The surface that this binder covers on RatA, a ribosome association toxin from Nitrosococcus, is largely hydrophobic: loops rich in aromatic residues lie beside a helical stretch, with a few charged side chains among them.

The target, which may be one domain of the protein, reads: MFSRAEAPGVQNLEVSRRYSGYIVNGQVRLQAPLEAVRAQLLNFNHMDRLHRCIQRSELQYCFPDGRHRVCVQVRFCIIRFGFALQSIQDFTWNKYTIQAVMLPEKGDFTHGKICWNLTPNGSEGTQLRFRVELIPAFWIPPLIGPCLLKRILLEKAREITQNLERLATMLP

The starting design, a helical minibinder of 75 residues, reads: QKEVRKFMISAPFILEFPLSKGEAKIVVEEFKFLYKKFLKKLKGDDDDDESKKMKKKLKKFFFQFLDIVKENINN

In silico complex, binder last:
Amino acid sequence: MFSRAEAPGVQNLEVSRRYSGYIVNGQVRLQAPLEAVRAQLLNFNHMDRLHRCIQRSELQYCFPDGRHRVCVQVRFCIIRFGFALQSIQDFTWNKYTIQAVMLPEKGDFTHGKICWNLTPNGSEGTQLRFRVELIPAFWIPPLIGPCLLKRILLEKAREITQNLERLATMLP
Amino acid sequence: QKEVRKFMISAPFILEFPLSKGEAKIVVEEFKFLYKKFLKKLKGDDDDDESKKMKKKLKKFFFQFLDIVKENINN
């Protein structure tokens, strides 16, 4: 049994609105080794395991410069409307950092950038810091839409970090 | 017509969680306003088959949206 000197879970998770976009910032302690967490974030053909709303993820191309292009399709619980959101993202990474940039012309976001920063937290833990910038290409009702979207982004970020920890504590 | 899709895909995202009665009233008002705006645009263009199909799709979407909001109200 590990010490538990550092409590697992979300230390800071917030969503803010900037201009026409949304910024998600998070700091999370995960009870899983860094390499296991990193492996889950780079598991491009199985990112659906991170959230029930991710219907599909597929590595489409590996560029000579090391960028990996991934198609991600998201379907929300209101399947009755028959809509799925799509993003095509170019991933780059090093040992401690993973970045993704969305291609605006190929998806439902006019802008998207994801940064994950990983540092060890003991031999069996990881400190995850992330920043997500999003500009939806779809309508946001002006009065209550931003508030509800912030709530949704916060809840989805929380759920993804919980699943990430679970998957990373399973055998890699 | 792509703008109508951009309107319609906003609803599934917003209805992901249960809404309070107050939230539901505001959401319905904002979506009704946008729905009427897009319906007027479709009526003003012409009576071709594409416009008629889009009007039907928009109306079906909006009434399904109202049903889902009613089902998702938190007490």

Nothing here has been measured, and every structure and every effect on binding comes from a prediction model. At each step we mutate the best design so far, called the reference, and compare the variant with it. Mutations are always in the binder.

We begin in the binder's first helix. K6 rests against the target's F138 and makes a backbone hydrogen bond with its W139, while neighbouring F7 lies against that same tryptophan. What's the likely effect of K6Y together with F7I? Likely a large loss in predicted binding. The model cannot place this variant with confidence. Isoleucine lacks the flat ring that phenylalanine offers W139, which may matter, but we cannot separate the two mutations.

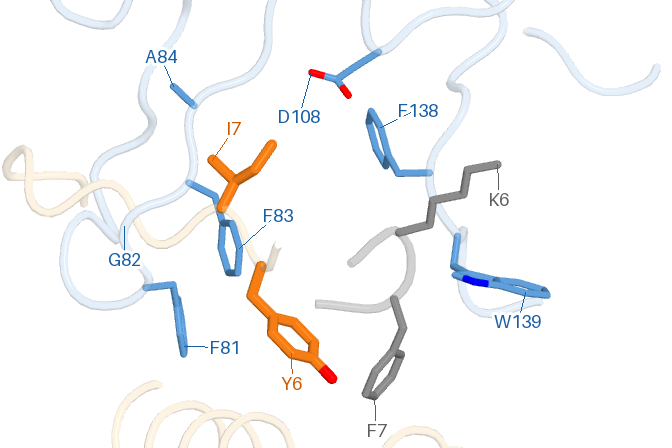
K6Y and F7I overlaid on the earlier pose near target F138 and W139, with old side chains gray, new ones orange and target residues blue. In every panel, a dashed line is a polar contact in that particular model; some don't hold up in repeat predictions, and the text doesn't count them.

Farther along that helix, I14 nestles against the target's P141 and L148. Would you say I14Y hurts or helps binding? It is predicted to hurt badly, and no reliable complex emerges. A compact aliphatic side chain probably suits this greasy spot better than a long ring with a polar tip.

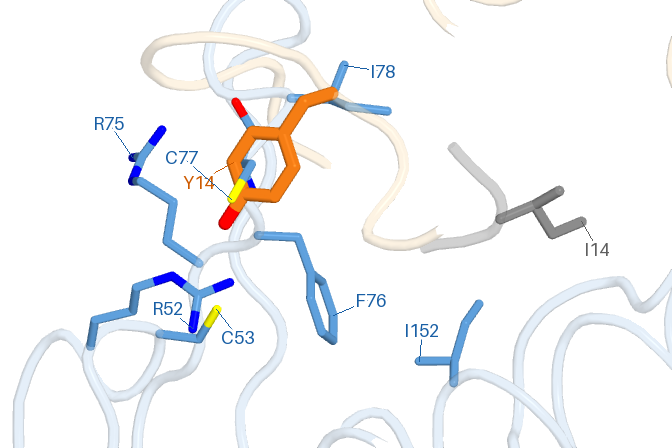
I14Y overlaid on the earlier pose, with target F76, C77, I78 and I152.

The binder's L15 touches the target's I78, whereas its E3 has no lasting contact with the target. Is the E3A, L15P variant predicted to be a poorer binder than the reference? Yes, a far poorer one in the model, with no dependable pose. Proline has no backbone NH to donate and could distort the end of the first helix, making it the natural suspect, though E3A comes along with it.

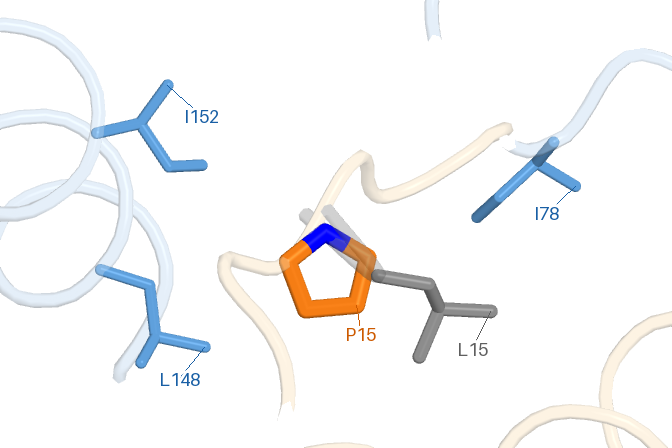
L15P overlaid on the earlier pose, with target I78, L148 and I152.

In the loop after that helix, F17 leans on the target's R151 and I152. F38, in the binder's second helix, makes no consistent contact. Would F17T with F38L be expected to bind less well than the reference? Yes, much weaker binding is predicted, and the model settles on no trustworthy arrangement. Threonine may be too polar beside I152, or the smaller leucine may loosen the binder's own fold.

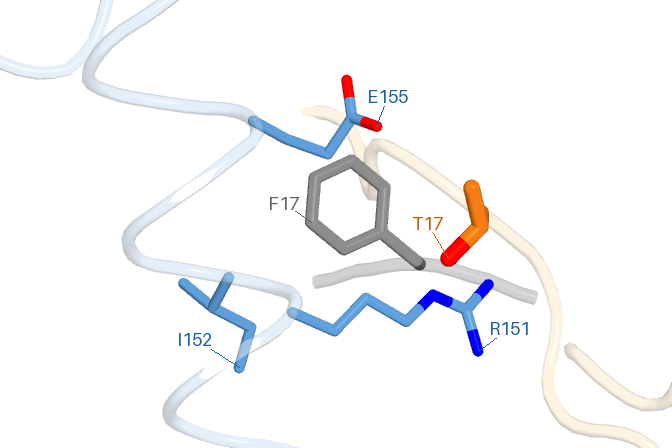
F17T overlaid on the earlier pose, with target R151, I152 and E155.

Now take the binder's F13, which sits among the target's F76, L149 and I152, and its V27, which meets the target's I144. Is a variant with F13V and V27A expected to keep, gain or lose binding? It is predicted to lose a great deal, and its position on the target is uncertain. Trimming two hydrophobic side chains at once may remove too much, but this step cannot tell us whether either would be harmful alone.

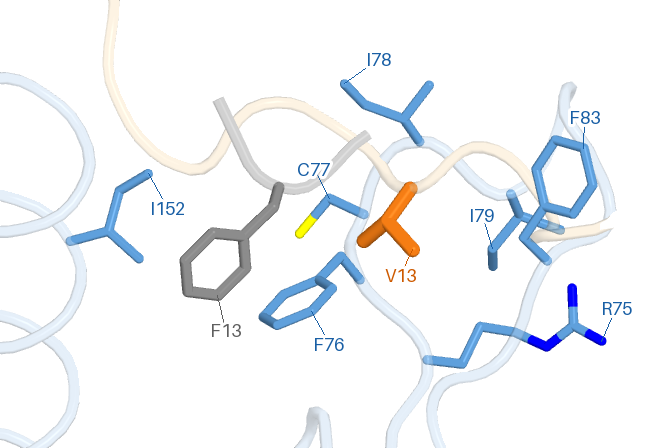
F13V overlaid on the earlier pose, with target F76, F83 and I152.

L34, in the binder's second helix, has no regular contact with the target. Can you tell me whether L34V improves or worsens binding? It improves predicted binding by a wide margin, and this variant becomes the reference. V34 now touches the target's W139. Elsewhere, the binder's F61 picks up the target's F83, while its E16 lets go of the target's F76. Since a shorter side chain gains a contact, we may infer that valine lets the helix settle more snugly against the tryptophan.

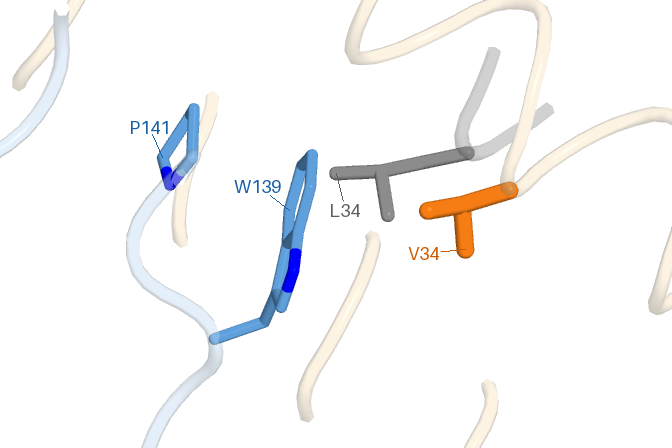
L34V beside target W139 and P141.

With V34 in place, we return to I14, still lodged against the target's P141 and L148. What's the likely effect of I14Y on this background? Likely a large loss in computed binding. The binder adopts a different pose, in which Y14 lies against the target's G82 and F83 and forms a backbone hydrogen bond with G82. These contacts belong to a less favored arrangement, which again suggests that isoleucine serves the original site better.

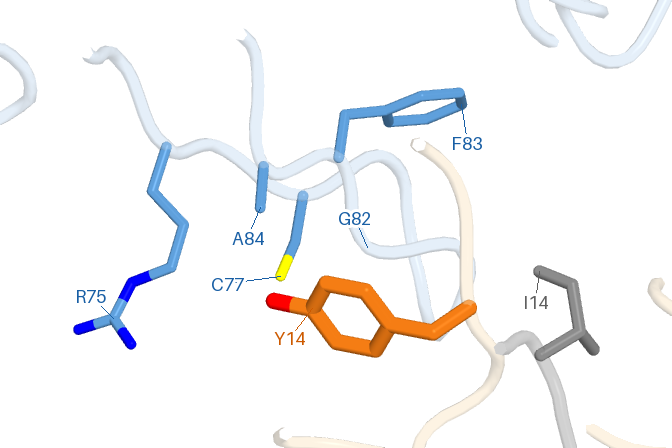
I14Y with the old binder overlaid on the new pose, near target G82 and F83.

From the binder's third helix, F61 reaches the target's F81 and F83. Does F61Y, which adds just a hydroxyl, hurt or help? The prediction is that it hurts. Y61 keeps F81 but loses F83, although the binder's E16 regains the target's F76. A hydroxyl is costly to bury without a hydrogen-bond partner, so it plausibly fits poorly among these phenylalanines.

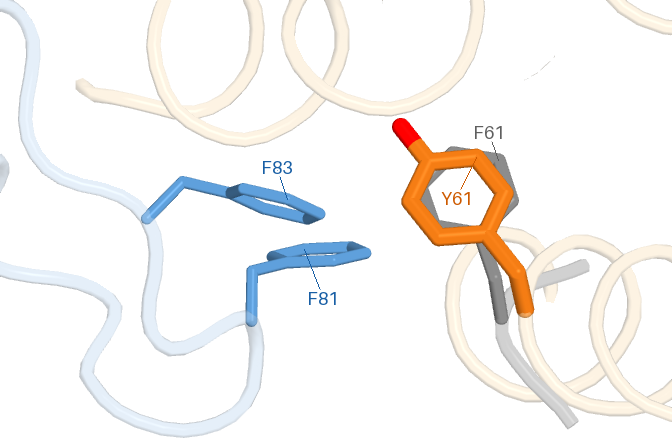
F61Y beside target F81 and F83.

P12, in the first helix, is in touch with the target's F76, F81 and F83. Is the P12F variant expected to be a poorer binder than the reference? Yes, it is modelled as poorer. F12 keeps those partners and adds the target's I79, and the binder's E16 gains contacts with the target's F76 and I78. However, the binder's K6 loses its backbone hydrogen bond to W139, its F7 leaves that tryptophan, and its F13 leaves F76. The bulky ring seems to buy local contact by unseating the rest of the helix.

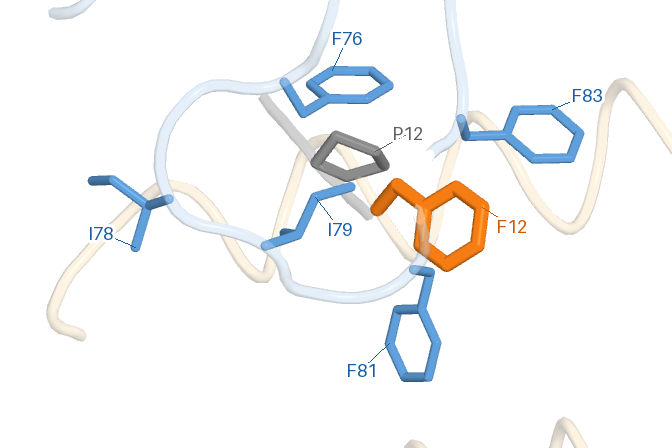
P12F among target F76, I78, I79, F81 and F83.

Another third-helix residue, F65, rests against the target's F81 in the reference. Would the F65Y variant be predicted to bind less well? Yes, far weaker binding is expected, with no convincing placement on the target. The added hydroxyl may disturb hydrophobic packing, either against F81 or within the binder, but there are no reliable contacts to decide the matter.

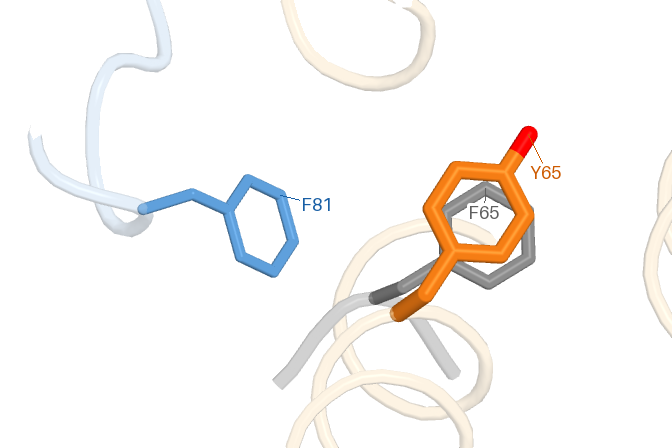
F65Y beside target F81.

The binder's R5 forms a salt bridge with the target's D108, and its F65, as we saw, meets the target's F81. Should R5E with F65W keep, gain or lose binding? The pair is expected to lose heavily. The pose changes, and neither E5 nor W65 holds a steady contact. Glutamate would repel D108 and tryptophan may crowd the space by F81, so either could be responsible.

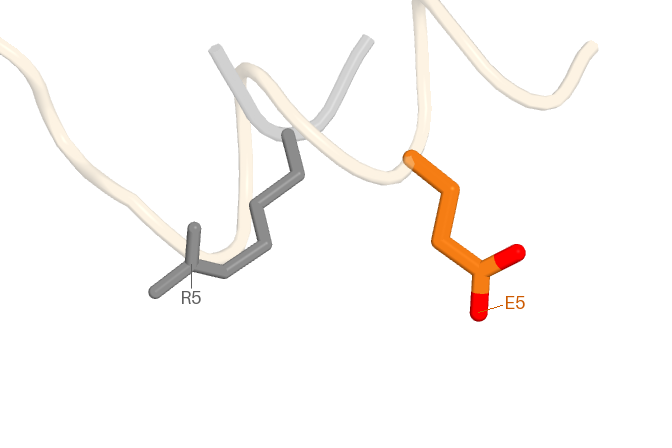
R5E with the old binder overlaid on the new pose, and no target residue close enough to be drawn.

Consider two of the binder's glutamates. E16 touches the target's I152 and forms a salt bridge with its K156. E30 lies along the target's P141, P142 and L143, and hydrogen-bonds to the backbone of L143 and I144. Can you tell me whether E16F with E30W improves or worsens binding? It sharply worsens predicted binding, leaving the pose in doubt. Neither ring can stand in for a carboxylate, so lost polar anchoring is a reasonable explanation, though each mutation's share is unknown.

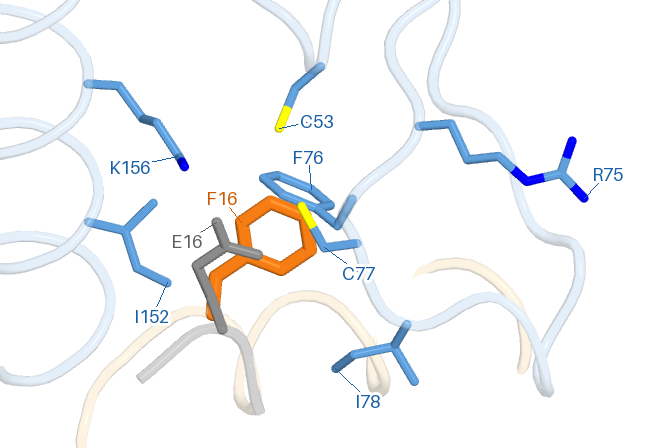
E16F overlaid on the earlier pose, with target F76, I152 and K156.

The binder's E23 touches the target's I144 and pairs with its R151, much as the binder's R5 pairs with D108. What's the likely effect of R5A together with E23Q? Likely a steep loss in modelled binding, and no pose can be trusted. Glutamine keeps roughly the shape of glutamate, but both mutations remove a charge. The two salt bridges probably matter, at least as a pair.

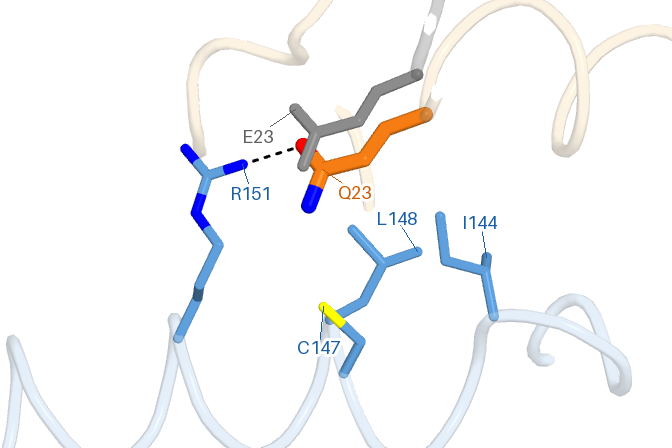
E23Q near target I144, L148 and R151.

In the current reference, F13 is surrounded by the target's F76, F138, I140, L149 and I152, while F17 meets its R151, I152 and E155. Would you say F13V with F17V hurts or helps? It helps, according to the prediction, and the variant becomes the new reference. V13 contacts the target's F76, L85 and F138, and V17 keeps R151 and I152. The binder's E16 regains F76, while its P12, F61 and I68 lose the target's F76, F83 and R80, respectively.

The contacts alone do not explain the gain, and neither valine can claim it individually. Smaller hydrophobic side chains may simply seat better here. The earlier losses with F13V and F17T could therefore reflect their companion mutations, the absence of V34 or, for threonine, polarity.

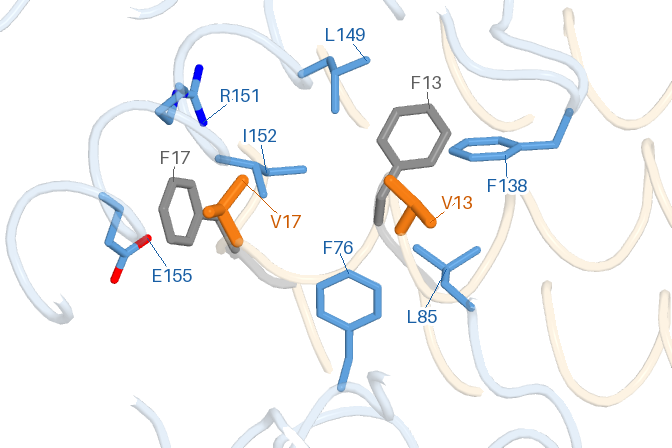
F13V and F17V with target F76, L85, F138, R151 and I152.

With V13 now next door, P12 touches only the target's F81. Is the P12F variant predicted to be a poorer binder than this reference? Yes, a much poorer one in the model. F12 again reaches the target's F76, I79, F81 and F83, and the binder's K6 again loses its backbone bond to W139. The binder's I9 and A11 also part from F83 and F81, respectively. A smaller neighbour apparently does not stop the ring from disturbing the helix.

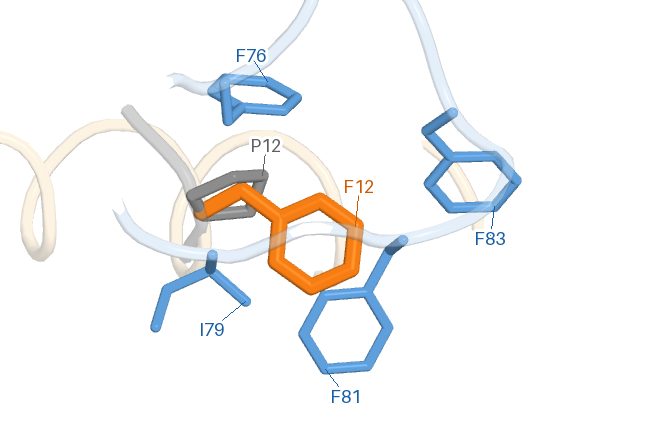
P12F among target F76, I79, F81 and F83.

Suppose we change both P12, beside the target's F81, and I14, beside its P141 and L148. Would P12F with I14Y be expected to bind less well than the reference? Yes, much weaker binding is predicted. F12 contacts the target's F76, F81 and F83. Y14 retains P141 and L148 and hydrogen-bonds to the backbone of the target's G145, so tyrosine can be accommodated here. The binder's R5 and I26 also gain contacts, with the target's A84 and L143. Yet K6 loses its bond to W139, F7 leaves W139, and I9 leaves F83. The broken backbone bond recurs in every P12F variant and may be part of the cost, though both mutations could contribute.

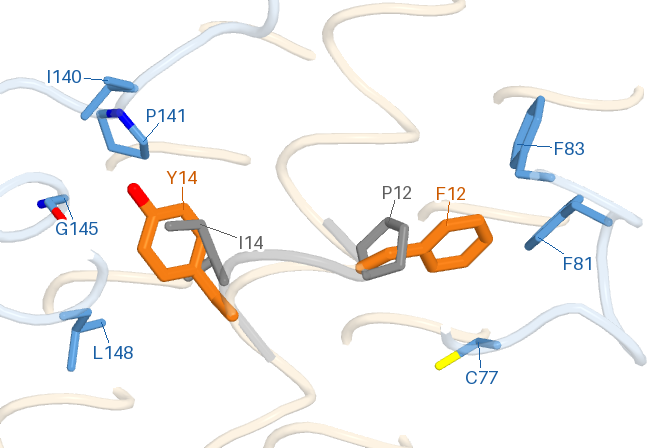
P12F and I14Y with target F81, F83, P141, G145 and L148.

The best design overall thus carries L34V, F13V and F17V. It is predicted to bind far better than the starting design, and its interface is modelled with confidence.

Its sequence reads: QKEVRKFMISAPVILEVPLSKGEAKIVVEEFKFVYKKFLKKLKGDDDDDESKKMKKKLKKFFFQFLDIVKENINN

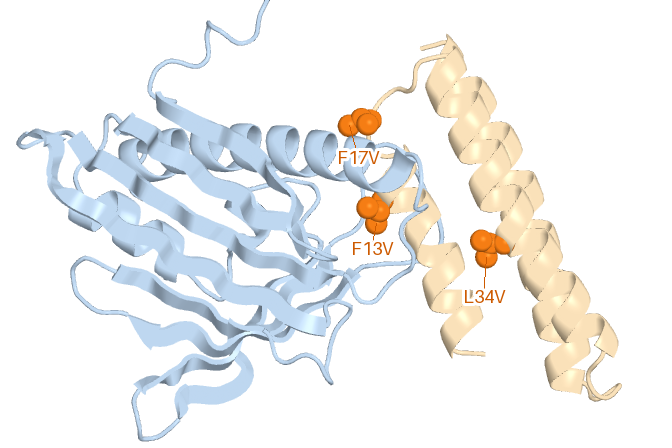
The final complex, with the target pale blue, the binder pale orange and side chains that differ from the start as orange spheres.

So what does this target want from a binder? The predictions favor hydrophobic cover for its aromatic loops. The binder's F7, F31 and V34 gather around the target's W139, whose backbone is held by the binder's K6 and S10. The binder's M8 and I9 cover the target's F83, and its P12, L15, F61 and I68 cover F81. Compact side chains are favored at the centre: proline at binder position 12, isoleucine at 14, valines together at 13 and 17, and valine at 34, the only gain traced to a single mutation.

Around that core, the predictions favor keeping the binder's charges, with R5 facing the target's D108, E16 facing K156, E23 facing R151, and E30 bonded to the backbone of L143 and I144, although these were only changed in combinations. They disfavor phenylalanine at binder position 12, tyrosine at 14, 61 or 65, and probably proline at 15. Extra contact at one position is a poor bargain, in these models, when it loosens the first helix's hold on W139.